The target was a DUF2555 domain-containing protein from an unclassified Synechococcus, and the sequence used may be just one domain of it. Its site was a helical surface flanked by acidic loops.

Target sequence: MTDSPSITPELIAAQTEASMQDLGRRLDEDDYPSPFAALNDWHLLRAVAIHRPELARPYVHLVDQEPFDED

Starting minibinder, 88 residues: SKLKMRLLFRAWDIVEKAMERGVSAEEAARKFEKAAERILRELGLPSDPRARRLAERAKRRFRRKAEALLNANEEEQYEIFYQIFAAN

Predicted complex (target, then binder):
């Protein structure tokens, strides 16, 4: 928690349909000065998808990755 | 333009899963190398010289750092990923 990136419960609760639309646009268009800026938004979207799934639903394809092939 | 971003996301996911499941650094590197080839195809870049060069460098760097990544905390992982994807 204290050592985590800046993704806090307060930040997750602060997201809106408008902020998520802009987040999705940025990830889809690679609208970032570096891949690490995109990584932070990627983590935020993953967190919103866990805790507020209805808000993230239109954008979850941006954080779905190939299945990890365990076996 | 999406290549570096996609490679970073996939590399992060592989390291997370490898740590959870006890997968070796060698296997994690093989998974990333396969994923990099798939990402090149998905983006329509399998033969593009610039994309190929970037992907090959990322694969080489990931393999070199995979053991360190699997034994690192999150802050250290950020630094190592920076060495893989942002350094020249």
């Amino acid at each position: 928690m204290t050592d985590s990136p800046s993704i806090t419960p307060e930040l997750i609760a602060a997201q809106t349909e408008a902020s998520m639309q802009d987040l999705g646009r940025r990830l889809d268009e690679d609208d970032y000065p570096s891949p690490f800026a995109a990584l932070n938004d990627w983590h935020l979207l993953r967190a919103v998808a866990i805790h507020r799934p209805e808000l993230a639903r239109p954008y979850v394809h941006l954080v779905d990755q190939e299945p990890f092939d365990e076996d | 333009s999406k290549l570096k971003m996609r490679l970073l996301f996939r590399a992060w996911d592989i390291v997370e899963k490898a740590m959870e499941r006890g997968v070796s650094a060698e296997e994690a590197a093989r998974k990333f190398e396969k994923a990099a080839e798939r990402i090149l195809r998905e983006l329509g870049l399998p033969s593009d010289p610039r994309a190929r060069r970037l992907a090959e460098r990322a694969k080489r760097r990931f393999r070199r750092k995979a053991e360190a990544l699997l034994n690192a905390n999150e802050e250290e992982q950020y630094e190592i990923f920076y060495q893989i994807f942002a350094a020249n």

At the start, binder helix 1 lay along target P35, F36, A38, L39, W42 and R46, between target D28 and D30 at one end and the loop from Q65 to F68 at the other. Helix 4 gathered aromatic rings around target F36. All structures were computed and all reported effects came from predictions, with nothing measured.

The first design carried F81L, replacing a helix 4 ring that rested against target F36. With the starting sequence as the baseline, the edit left predicted affinity about level. Leucine only grazed F36, suggesting that close contact here was dispensable, and the parent sequence stayed unchanged.

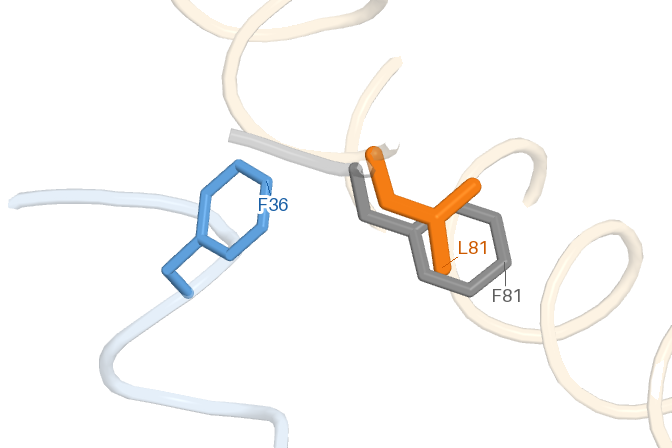
F81L beside target F36, with the old side chain gray, the new one orange and target residues blue. The close-ups each come from a single predicted structure, whose polar contacts are dashed; some don't hold up in repeat predictions, and the text doesn't count them.

Y82R replaced another ring touching target F36. Relative to the parent sequence, it did not appreciably alter the modelled association and was not kept. Arginine still lay against F36, its long aliphatic stem perhaps standing in for the ring.

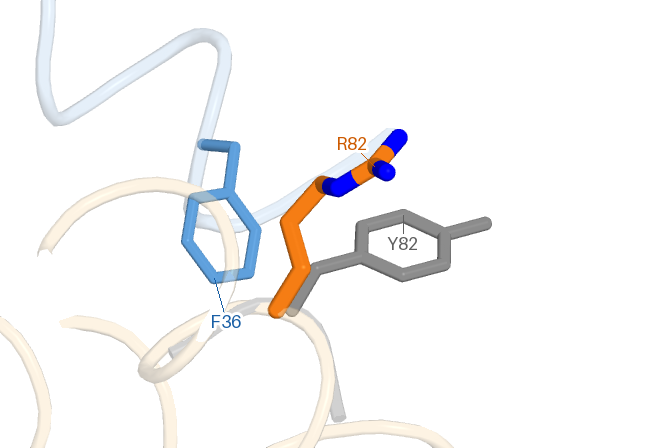
Y82R beside target F36.

F81Y added a hydroxyl to the F81 ring beside target F36. This binder was predicted to be a hit comparable to the parent sequence. Tyrosine held the contact and binder A86 also reached F36, but the position appeared simply tolerant, and the edit was left behind.

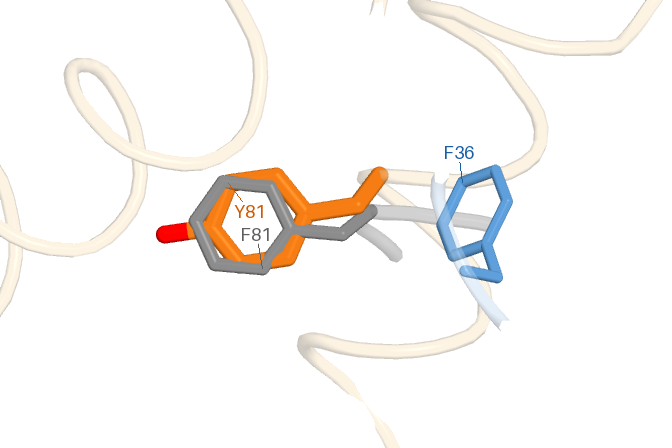
F81Y beside target F36.

The next design combined R10M, D13Q, K17R and D48S. Binder R10 had formed a salt bridge with target E66, D13 had touched target Q65, K17 had touched target F68, and D48 had no stable contact. With these edits, recognition of the target was expected to improve, and this became the parent sequence.

M10 lay against target Q65 and P67, while Q13 met W42 and P67 and hydrogen-bonded to the Q65 backbone. R17 paired with target E66, which binder R38 released, and covered P67 and F68. S48 stayed clear. A closer fit around P67 and less negative charge near the acidic loop may both have helped, though no single edit could be credited.

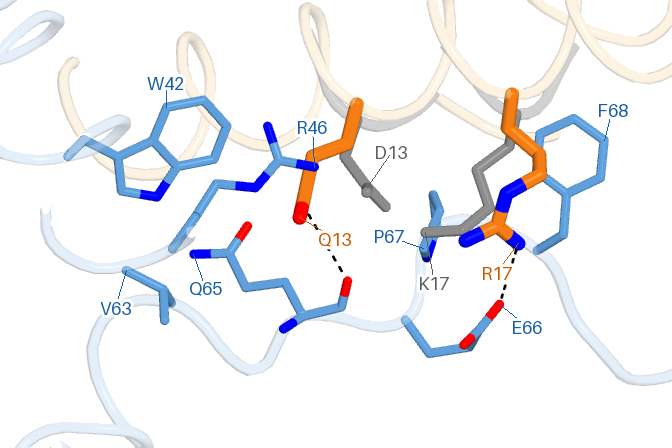
D13Q and K17R with target W42, R46, V63 and the loop from Q65 to F68.

R6E, E16R, A18Y and F81W came together. Binder R6 had brushed target Q65, E16 had paired with target R46, A18 had brushed target F68, and F81 had touched target F36. Against the parent baseline, the set lowered predicted affinity sharply and was dropped. The model could not place the binder reliably, so the cause was uncertain. Plausibly R16 repelled target R46, or E6 was unwelcome on so acidic a target.

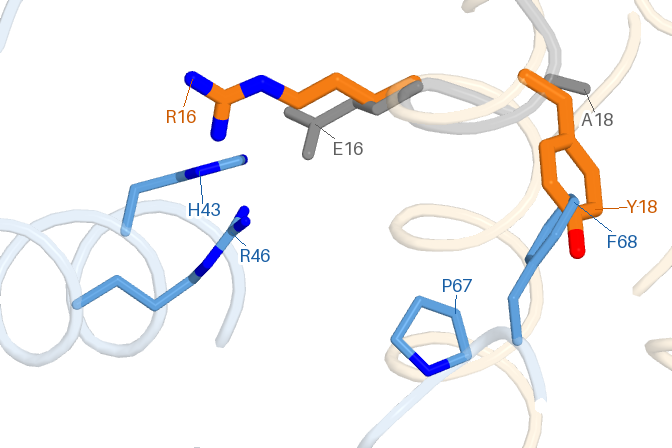
E16R and A18Y, laid onto the earlier design's pose, with target H43, R46, P67 and F68.

L8F and R21I changed a leucine nestled among target P35, F36 and L39 and an arginine resting on target F68. Relative to the parent sequence, they greatly weakened the modelled association and were discarded. F8 kept the same neighbors, but binder F85 and A86 left F36, and I21 made no lasting contact. The larger ring may have crowded helix 4 away, although the lost F68 contact could also have mattered.

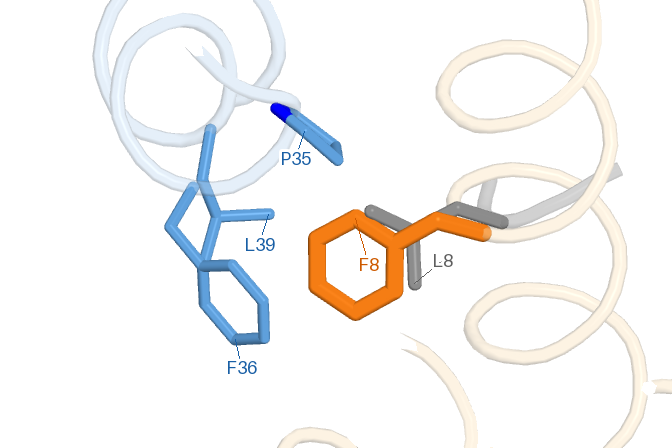
L8F with target P35, F36 and L39.

E16P replaced the helix 1 glutamate paired with target R46. The binder was predicted to be a much weaker hit than the parent sequence, which was retained. Proline made no stable contact, and other links went too, including the salt bridge from binder R17 to target E66. Proline lacks a backbone NH, so it probably distorted the helix as well as removing a charge pair.

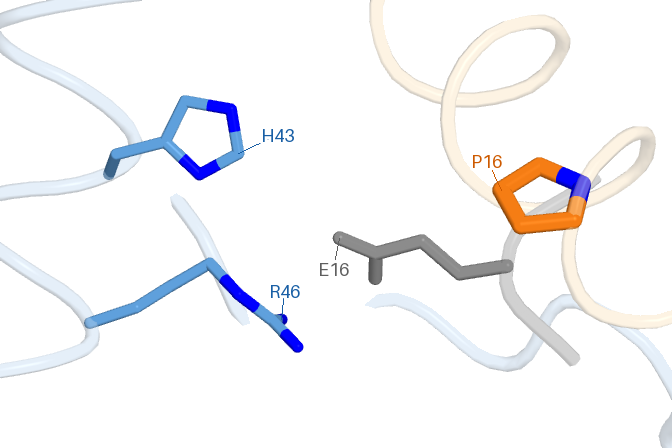
E16P with target H43 and R46.

M10L changed the methionine lying against target Q65 and P67. Recognition was expected to continue essentially unaltered, and M10 was retained. Leucine touched only P67, and binder R17 lost its contact with that proline. Either hydrophobic side chain apparently sufficed.

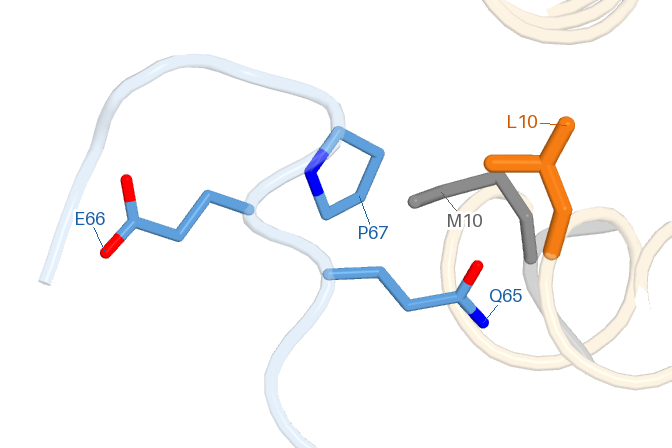
M10L with target Q65, E66 and P67.

R17V and A18D altered the arginine spanning target E66, P67 and F68 and the alanine that brushed F68. With the parent sequence as the baseline, they lowered predicted affinity and were not adopted. Both new residues merely grazed target P67, and binder I14 lost target F68. The likely costs were the missing salt bridge and an added acid near an acidic loop.

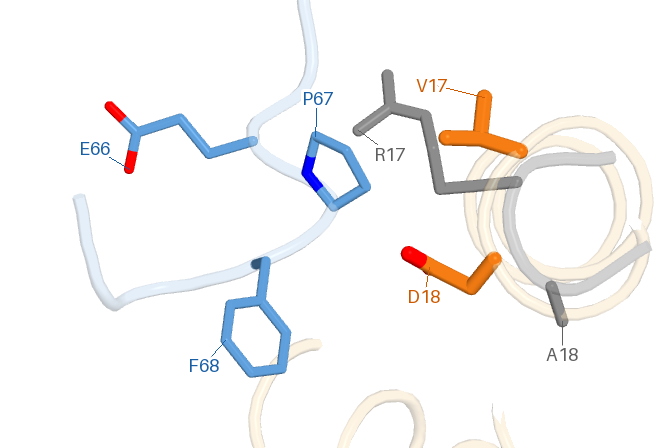
R17V and A18D with target E66, P67 and F68.

F9I was paired with A87P. Binder F9 had touched target L27, A38, L39 and W42, while loop residue A87 had no regular partner. Relative to the parent sequence, the pair strengthened the modelled association, and both were carried forward. I9 touched only target L39 and W42, and P87 stayed off the target. Binder K2, M5 and Y78 gained contacts with target D30, Y32 and N40 respectively, while a few others lapsed. The smaller side chain may have let the binder settle differently, but a contribution from the proline could not be excluded.

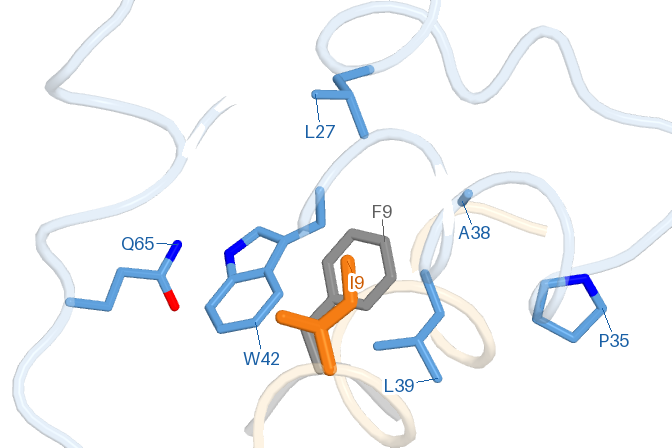
F9I with target L27, P35, A38, L39, W42 and Q65.

Another design combined M5H, V23L, K31F and F81L. Binder M5 had touched target D30, Y32 and A38, V23 and K31 had touched target F68, and F81 had touched target F36. It was predicted to be a far weaker hit than the parent sequence and was set aside. H5 hydrogen-bonded to target D30 and met P35 and A38, while the other new residues kept their partners. Binder I14 lost target P67, but contacts were gained elsewhere, leaving so large a drop unexplained.

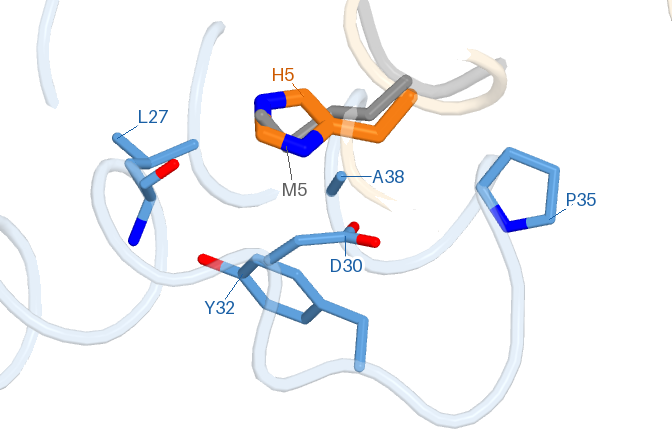
M5H with target L27, D30, Y32, P35 and A38.

M5Q alone replaced the same methionine beside target D30, Y32 and A38. Recognition was expected to improve, and this design became the parent sequence. Q5 still touched A38 and hydrogen-bonded to target D30 and the L27 backbone, which binder K2 now also bonded to. A flexible amide probably satisfied polar groups that methionine could only cover. Histidine had also bonded to D30, though not to L27, and its accompanying edits prevented a direct comparison.

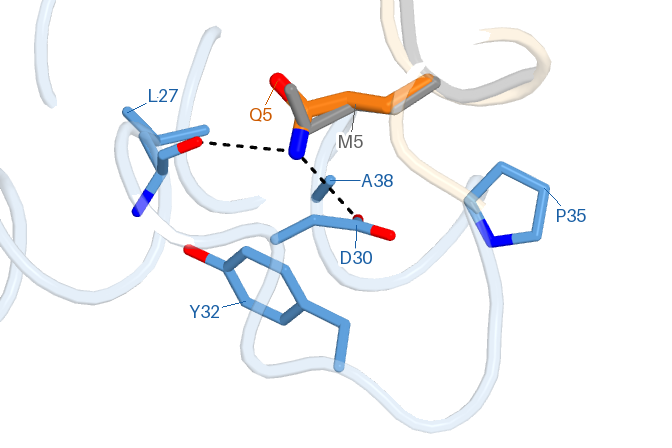
M5Q with target L27, D30, Y32, P35 and A38.

R6I and E74D changed the arginine that skimmed target Q65 and a helix 4 glutamate with no persistent contact. Against the parent baseline, they lowered predicted affinity steeply and were rejected. No dependable binding arrangement emerged, so contacts offered no explanation. The earlier design that could not be placed had also lost R6, hinting that its charge mattered.

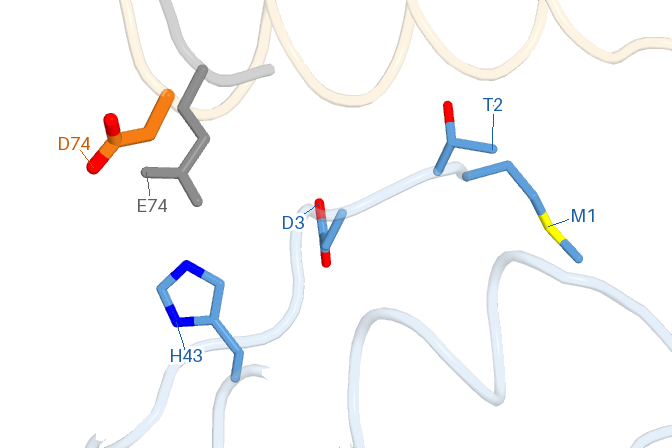
E74D with target M1, T2, D3 and H43.

R6H and K34Y replaced that arginine near target Q65 and a helix 2 lysine touching target D69. Relative to the parent sequence, they weakened the modelled association and were not kept. H6 hydrogen-bonded to target D30 and Y34 to D69, but binder K2 lost its bonds to the target L27 and D28 backbone, and binder R38 its bond to the E66 backbone. These losses, along with reduced positive charge, may have outweighed the new bonds.

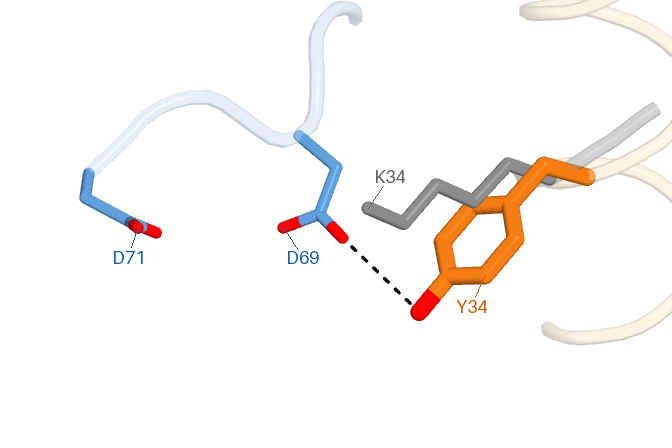
K34Y with target D69 and D71.

Q13I, R38Y, E74W and Y82R were made together. Binder Q13 had touched target W42 and P67, R38 had bonded to the target E66 backbone, E74 had been free, and Y82 had touched target F36. This binder was a weaker predicted hit, so the parent sequence stood. I13 met target W42 and E66, Y38 met P67, W74 reached S4 and P5, and R82 stayed on F36. Binder R17 lost target P67, and R21 and V23 lost F68, suggesting a looser hold on the loop.

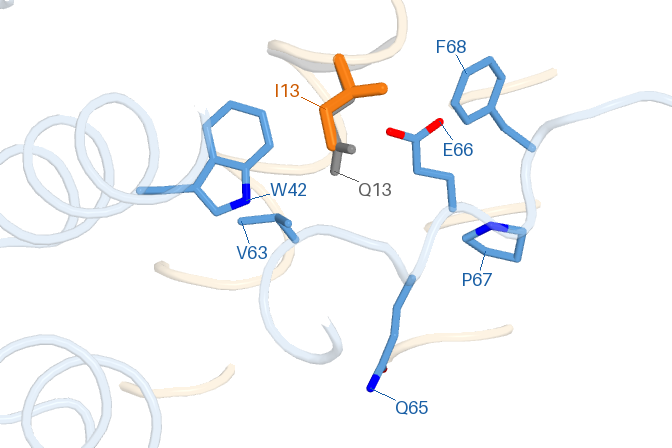
Q13I with target W42, V63 and the loop from Q65 to F68.

M10S, A18R, K31E and E74R changed residues that had, in turn, touched target P67, brushed target F68, rested on F68 and made no steady contact. Recognition was expected to deteriorate markedly, and the edits were dropped. S10 hydrogen-bonded to target E66, R18 found no partner, R74 touched target P5, and E31 sat near the like-charged E66. Binder Q13 and I14 lost target P67. Repulsion and poorer cover of that proline were plausible causes, even though binder R38 gained contacts with E66 and P67.

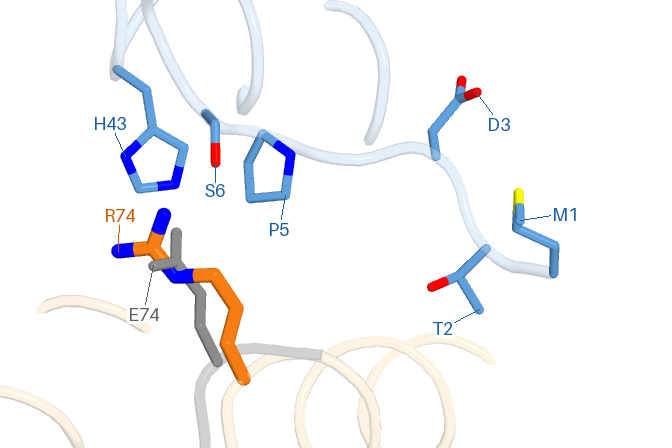
E74R with target M1, T2, D3, P5, S6 and H43.

The best design overall carried M5Q, F9I, R10M, D13Q, K17R, D48S and A87P. It was predicted to bind far better than the start, with a confidently modelled interface.

Final sequence: SKLKQRLLIMAWQIVERAMERGVSAEEAARKFEKAAERILRELGLPSSPRARRLAERAKRRFRRKAEALLNANEEEQYEIFYQIFAPN

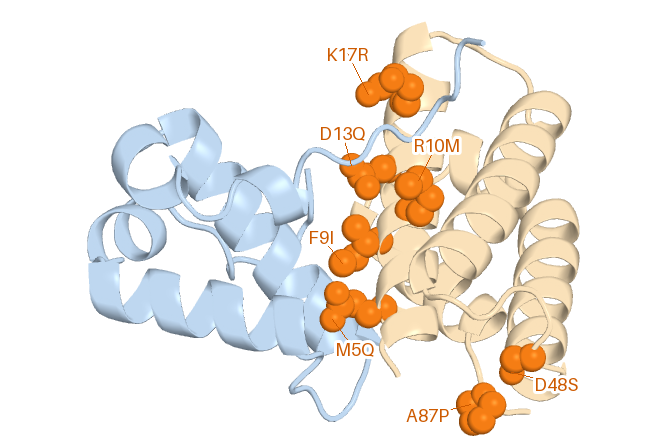
The final complex, with the target pale blue, the binder pale orange and side chains that differ from the start as orange spheres.

Taken together, the predictions favored a helix 1 with a hydrophobic middle and polar anchors. Binder K2 and Q5 supplied hydrogen bonds around target L27, D28 and D30, and glutamine at 5 was the only gain traced to a single edit. Medium-sized aliphatic residues at 8 and 9 suited the patch from target P35 to W42, alongside binder W12 and Y78, while glutamate at 16 complemented target R46. The target loop from E66 to F68 was best served by methionine or leucine at 10, glutamine at 13, isoleucine at 14 and arginine at 17. Binder positions 81 and 82 tolerated the single changes tried around target F36.

The predictions disfavored proline at 16 within helix 1. More tentatively, since these edits came in groups, they argued against extra bulk at 8, new acids near the acidic loop, shortening the side chains that covered target P67 and F68, and giving up binder R6.